Scientist: The target is an AMP-binding enzyme from Actinomycetes, or possibly one domain of it.

Target sequence: MVHLGRLDHQVKVRGYRVELGEIEAALRAHPGVVDAVVLAIPGDDGEVELVAACTGEVGDTDEVLTALSARLPAYMVPRTVAAFDLLPLNQNGKVDRKALGATLAGAVR

Starting nanobody, numbered sequentially like the target: QVQLQESGGGLVQPGGSLRLSCAASGLDISMYRASWYRQAPGKERELVATTRASSGSTQYADSVKGRFTISRDNAKNTVSLQMNSLKPEDTAVYYCNLSLDGTRRRYDYWGQGTQVTVSS

This is the structural model for those sequences.
Amino acid sequence: MVHLGRLDHQVKVRGYRVELGEIEAALRAHPGVVDAVVLAIPGDDGEVELVAACTGEVGDTDEVLTALSARLPAYMVPRTVAAFDLLPLNQNGKVDRKALGATLAGAVR
Amino acid sequence: QVQLQESGGGLVQPGGSLRLSCAASGLDISMYRASWYRQAPGKERELVATTRASSGSTQYADSVKGRFTISRDNAKNTVSLQMNSLKPEDTAVYYCNLSLDGTRRRYDYWGQGTQVTVSS
């Protein structure tokens, strides 16, 4: 059974244990970011890929990613950061991680 | 599959009004900046209006300020453009656009366009 978005929000990335919440907190600390969600999705080579969604007036997402690279170990830096207008919500009013994952994976490849 | 379908174009006399609508399927428009663009024959496609659900902010090209109003209905998954006091220079194909910025590339979705013709 494959688990994504578990309650502990820990995943393995290339053998390292990664706390998704730590990455999300770093994103929320960036100027202009209001909310942030990090997902672990399957990559093409069987490895886990980290992708991030944020909201707010974040400006250039390349600068957001560069700032993360300066503050986090390389294995914790998401492959992409995308700036959404609003995050999608499920019927329970919580962030729809399935929809986010599909958007971030599908739009890129 | 993502699809954007514009409607509401047509032929109208100067001073008239039209309302364009863009119906989106396969995605949730609240996630994206929503915009209308237009392209007249022989010209580059230009931004007409844009709106964000998060802030409710809108921006308009100078040539349409005070005459056009962009709106969105996230529950119906639609974006609209109310065009009043139309002029011959507004003649163009109008396109709906949904976009967001990512670190590797911009994510853009476009409709096929709807023709607006303002003529006596």

Colleague: Every structure and binding outcome here is a computational prediction, not a measurement.

Scientist: The first trial is R52F/Y109F. In the binder's CDR2, R52 forms a salt bridge with target E57 and rests against D85, while Y109 in CDR3 has no lasting contact. What happens?

Colleague: Affinity is expected to fall sharply, and no reliable binding pose emerges. Phenylalanine cannot pair with an acidic patch as arginine does, which may be the problem. The starting design remains the parent sequence.

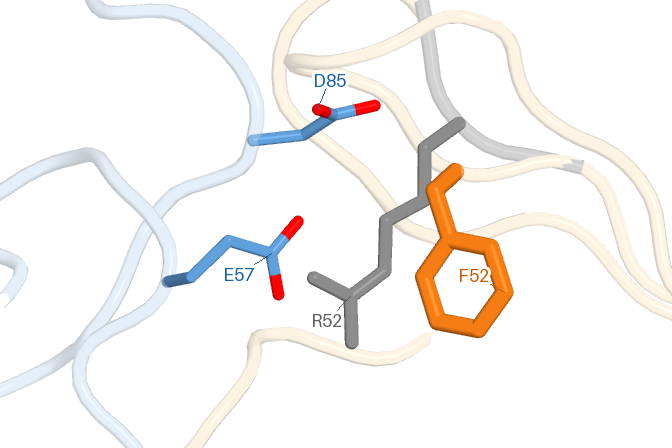
R52F overlaid on the parent's pose near target E57 and D85, with the old side chain gray, the new one orange and target residues blue. Throughout, dashed lines are the polar contacts of just the one model drawn; the discussion ignores those that don't recur across predictions.

Scientist: What about S30R/M31F in CDR1? S30 shares a backbone hydrogen bond with target L86. M31 shares one with target D85 and packs against its F84, P88 and T103.

Colleague: The pair is expected to reduce affinity. R30 reaches target D96 and F31 spreads onto its A99 and L100, but both original backbone bonds disappear, as does binder R72's salt bridge to target D85. The larger residues may displace the loop.

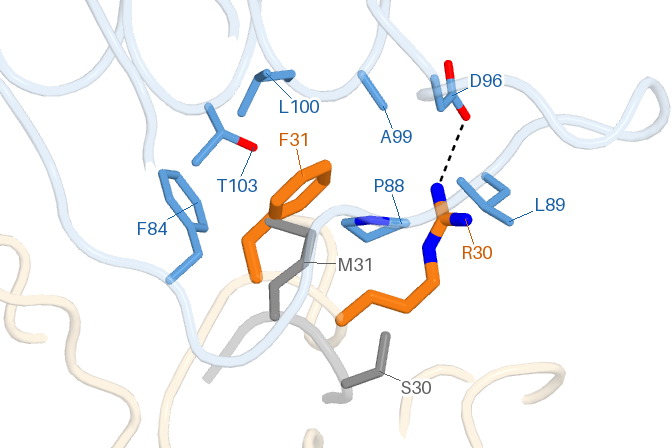
S30R/M31F with target F84, P88, D96, A99, L100 and T103.

Scientist: And Y32I/T103H? Binder Y32 only grazes the target. Binder T103, in CDR3, hydrogen-bonds to target T61 and the V81 backbone, and touches L65.

Colleague: A large loss of affinity is predicted, with no dependable pose. Threonine's small, hydrogen-bonding side chain may fit where a histidine ring cannot, though Y32I could also contribute.

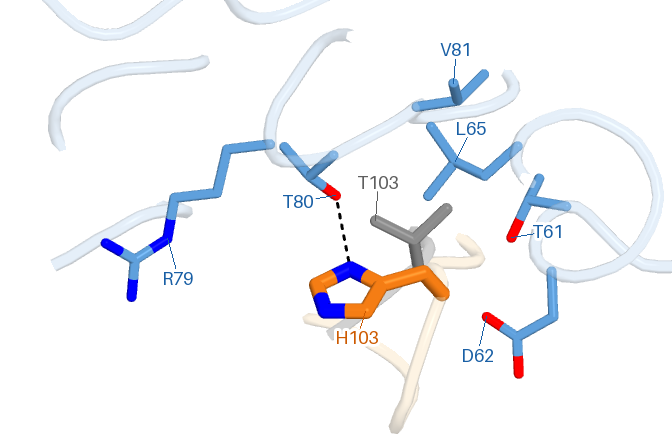
T103H beside target T61, L65, T80 and V81.

Scientist: Next is L100Y/G102L in CDR3. Binder L100 lies against target F84, and G102's backbone hydrogen-bonds to target T61.

Colleague: This is expected to enhance affinity, and it becomes the parent sequence. Y100 keeps the contact with target F84, which binder Y32 now joins. L102 trades the glycine's hydrogen bond for packing on target A82 and A107. Covering this nonpolar surface probably helps, though neither edit can be credited alone.

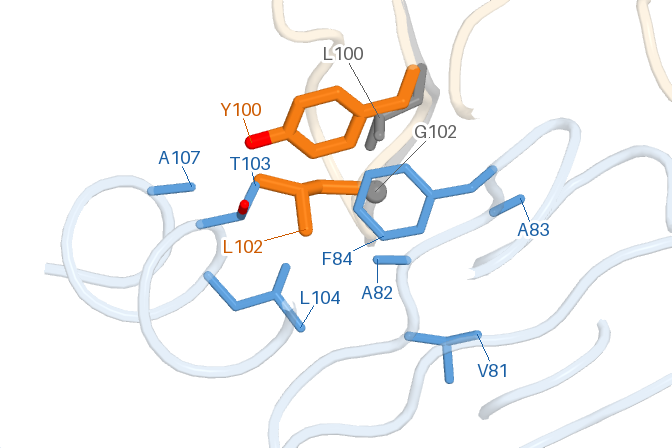
L100Y/G102L with target A82, F84 and A107.

Scientist: How does A53L/L102F fare? A53 in CDR2 touches target D85 and bonds to it through the backbone, and L102 covers target A82 and A107.

Colleague: Predicted affinity drops. L53 keeps the bond and touches target L86, while F102 adds target T80 and L104. However, binder R72 loses target D85, and binder R105 loses its bond to the target's A107 backbone. Extra bulk may disturb neighboring polar contacts.

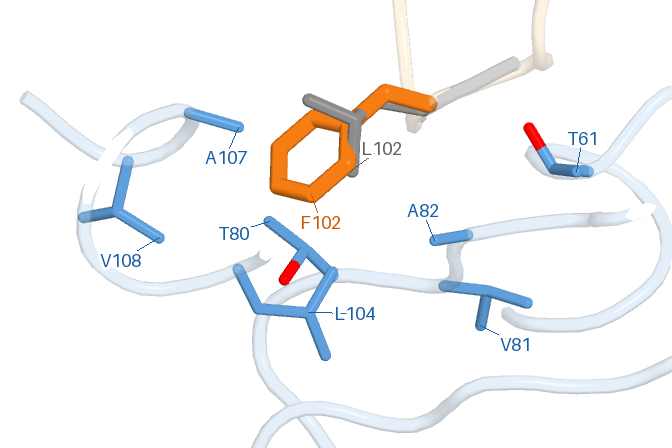
L102F among target T80, A82, L104 and A107.

Scientist: Take S30A/M31W. S30 now only brushes target D85 and L86, while M31 sits on target F84 and P88 and pairs backbones with D85.

Colleague: That is expected to reduce affinity greatly. A30 stays marginal, while W31 keeps methionine's contacts, reaches target A99 and T103, and adds a backbone bond to L86. These contacts do not explain the loss.

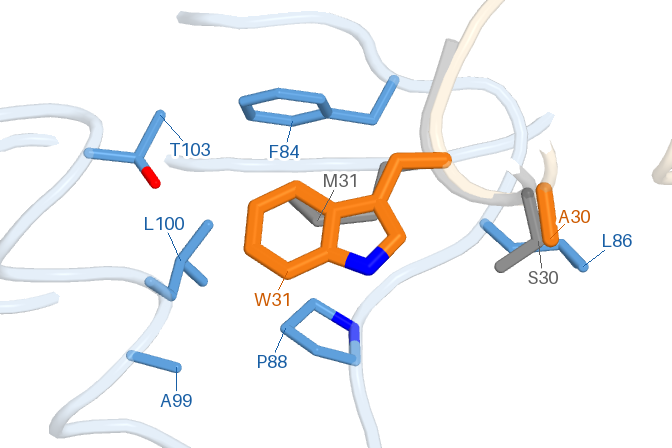
S30A/M31W with target F84, L86, P88, A99 and T103.

Scientist: What of R33S/S54M? R33 in CDR1 scarcely meets target D85, and S54 in CDR2 rests against it.

Colleague: Modelled affinity falls steeply, and the binder finds no convincing pose. Methionine may crowd the aspartate, or losing arginine may remove a useful charge nearby.

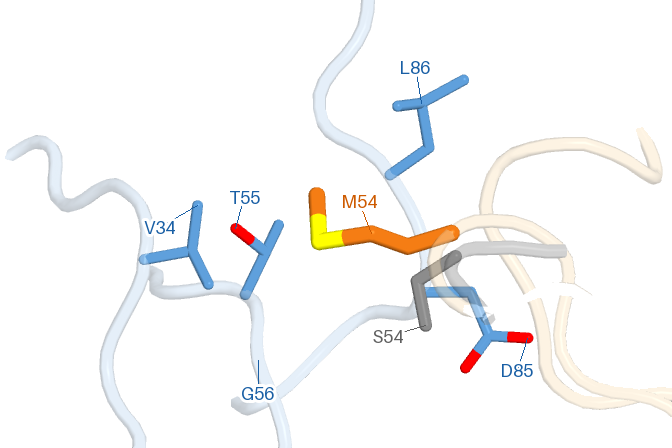
S54M near target V34, G56, D85 and L86.

Scientist: Then Y32H/R52Y? Binder Y32 leans on target F84, and R52 on target D85.

Colleague: Much weaker binding is expected, without a trustworthy pose. As with R52F, a ring replaces a positive charge beside acidic residues, and histidine may also cover target F84 less well.

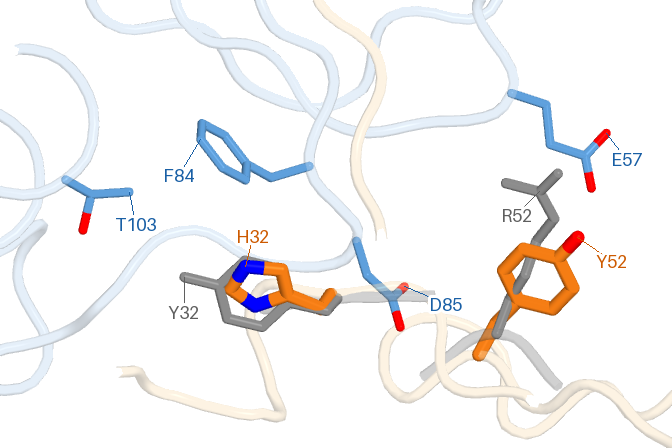
Y32H/R52Y with target E57, F84 and D85.

Scientist: Consider S54Q/Y100W. S54 contacts target D85, and Y100 contacts target F84.

Colleague: These edits are expected to reduce affinity. Q54 leaves target D85 for V34, L86 and a hydrogen bond to the G56 backbone. W100 extends across target A82, F84, L104 and A107. The broader contact gives no clear reason for the decline.

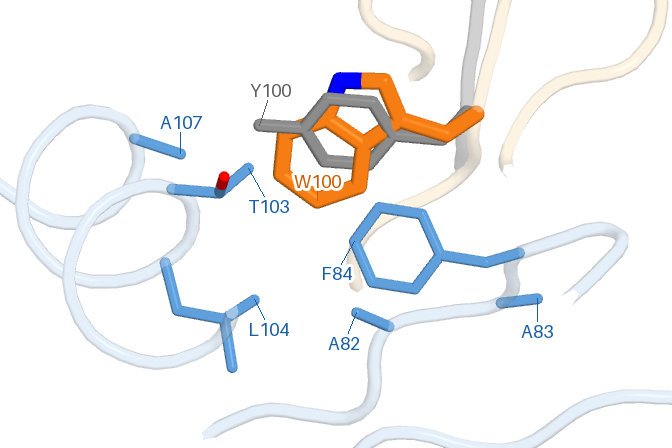
Y100W against target A82, F84, L104 and A107.

Scientist: And Y100E/L102Y, where Y100 meets target F84 and L102 meets target A82 and A107?

Colleague: The prediction is a severe loss of affinity, with no settled pose. Burying glutamate against a nonpolar surface is probably costly, and tyrosine may be too bulky at binder position 102.

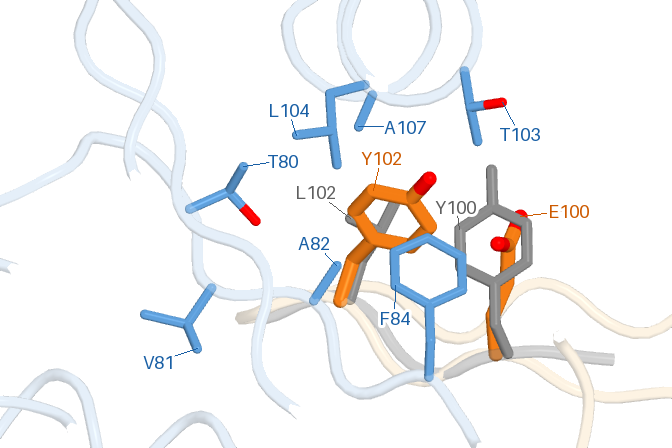
Y100E/L102Y with target A82, F84 and A107.

Scientist: What does L102E/T103K do? L102 covers target A82 and A107. Binder T103 touches target L65 and T80 and hydrogen-bonds to its T61 and V81.

Colleague: It is expected to lower affinity. E102 hydrogen-bonds to target T80, and binder R104 gains a salt bridge with target D62. K103 keeps backbone bonds but sits near target R79, where repulsion is likely. Binder residues 102, 105 and 107 all lose hold of target A107.

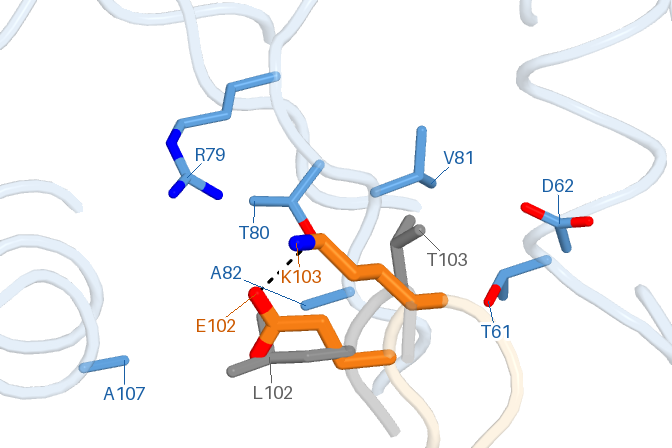
L102E/T103K with target T61, D62, R79, T80, V81 and A82.

Scientist: How about R33N/S55T? R33 makes only glancing contact with target D85, as does S55 in CDR2 with target E57.

Colleague: Affinity is predicted to plunge, and no reliable pose is found. Such faint contacts explain little. Both variants lacking R33 fare badly, so it may support the loop or attract the acidic patch.

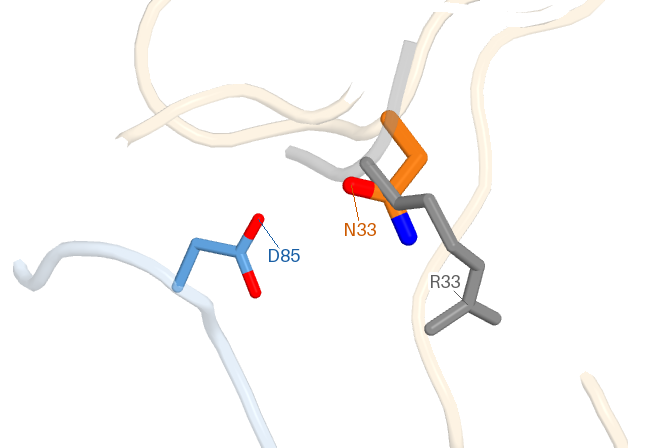
R33N near target D85.

Scientist: Now A53S/D101Y. A53 touches target D85 and bonds to it through the backbone, while D101 in CDR3 pairs backbones with target A83.

Colleague: Expected affinity declines. Both bonds survive and S53 adds target L86, but Y101 gains no packing. Binder S54 loses target D85 and binder R105 loses target A107, perhaps because the loops shift.

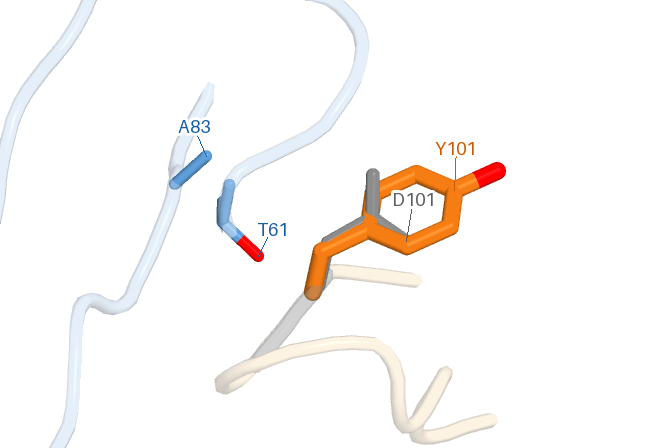
D101Y beside target T61 and A83.

Scientist: What follows from R52K/Y100D? R52 lies against target D85, and Y100 against target F84.

Colleague: They are expected to reduce affinity drastically, leaving no credible pose. An acid at binder position 100 again seems ill suited to the nonpolar patch. Lysine keeps the charge, but its own effect cannot be separated.

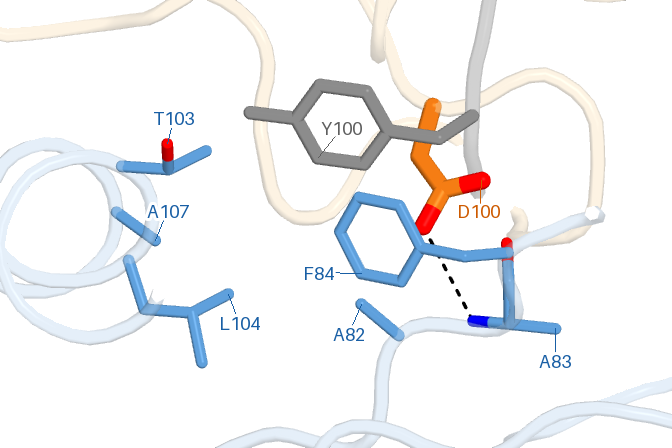
Y100D with target A82, F84, L104 and A107.

Scientist: And S30G/Y107F? S30 skims target D85 and L86, and binder Y107 in CDR3 rests on target A107.

Colleague: The pair is expected to enhance affinity and is carried into the parent sequence. G30 restores the backbone bond to target L86, while F107 shows no persistent contact here. Glycine's flexibility may ease the backbone pairing, though the edits are not tested apart.

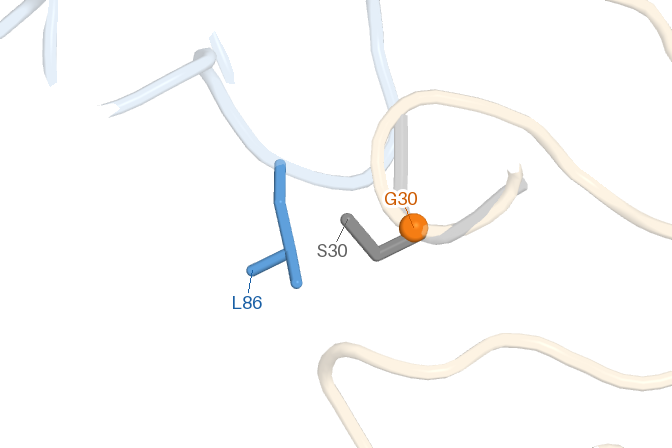
S30G next to target L86.

Scientist: What about M31F/Y100L? M31 packs against target F84 and P88 and pairs backbones with D85. Y100 covers target A82 and F84.

Colleague: A major drop in affinity is expected. F31 keeps methionine's contacts and adds target L87, but L100 misses target A82, and binder Y32 comes off target F84. The aromatic cluster there probably loosens.

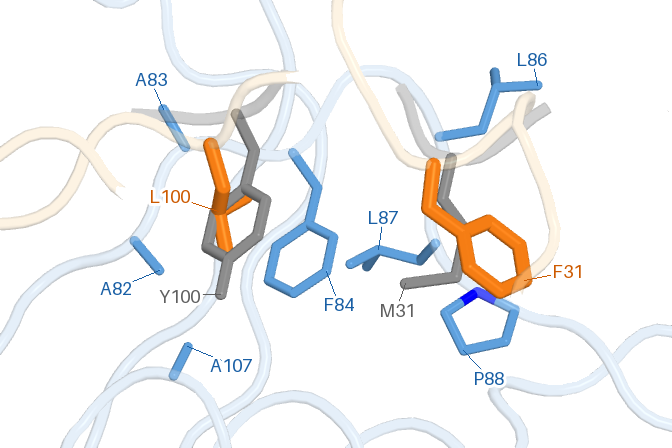
M31F/Y100L with target A82, F84, L87 and P88.

Scientist: Next, Y32N/L102I. Y32 sits on target F84, and L102 spans target T80, A82 and A107.

Colleague: Predicted binding is far weaker. N32 hardly reaches target F84, I102 loses target A107, and binder S54 loses a hydrogen bond to target D85. Thinner coverage of the nonpolar surface is a plausible cause.

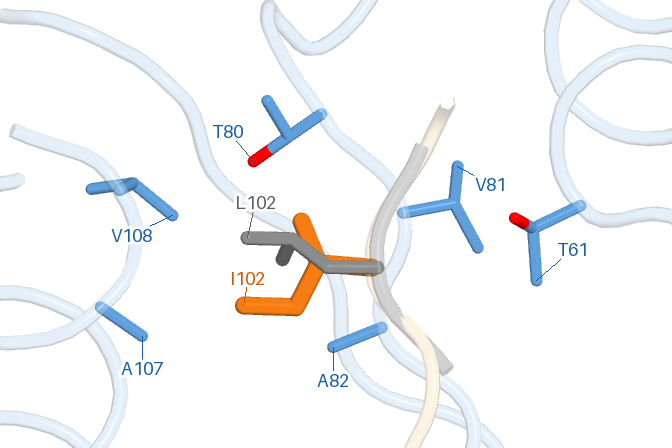
L102I among target T80, A82 and A107.

Scientist: And A53S/D101P? A53's backbone bonds to target D85, and D101 pairs backbones with target A83.

Colleague: This is expected to enhance affinity, giving a new parent sequence. Both bonds persist, S53 packs against target D85 and L86, and P101 against target T61 and A83, although binder S54 gives up its hydrogen bonds to target D85. Proline may stiffen CDR3 while its carbonyl still accepts a bond. A53S also accompanies the unfavorable D101Y, so proline looks like the difference, though the parent sequences differ.

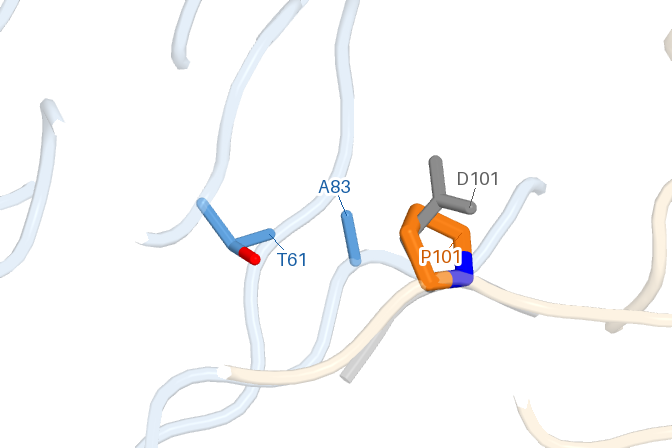
D101P beside target T61 and A83.

Scientist: Which design is best overall?

Colleague: The one carrying S30G/A53S/L100Y/D101P/G102L/Y107F. It has a confidently modelled interface and is expected to bind far more tightly than the starting design.

Its sequence: QVQLQESGGGLVQPGGSLRLSCAASGLDIGMYRASWYRQAPGKERELVATTRSSSGSTQYADSVKGRFTISRDNAKNTVSLQMNSLKPEDTAVYYCNLSYPLTRRRFDYWGQGTQVTVSS

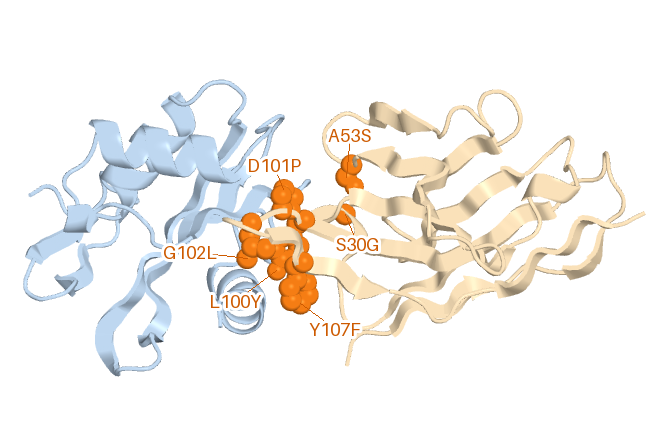
The final complex, with the target pale blue, the binder pale orange and side chains changed from the start as orange spheres.

Scientist: So what does this target want from a binder?

Colleague: The predictions favor backbone pairing along the target's V81 to D85 stretch, supplied by binder M31, P101 and T103. Around it, they favor well-fitted packing: flexible methionine at 31 and tyrosines at 32 and 100 over target F84, rigid proline at 101, leucine at 102 over target T80 and A82, and small, polar threonine at 103. The target's acidic E57 and D85 suit arginine at binder 52 and small residues at 53 and 54. Binder R104 and R105 add hydrogen bonds at target D62 and A107, while G30 and R33 appear worth keeping.

They disfavor acids at binder 100 or 102, rings at 31 or 52, extra bulk at 53, 54 or 102, and lysine near target R79. Because edits come in pairs, these preferences are inferences, but a larger contact area alone repeatedly fails to raise predicted affinity.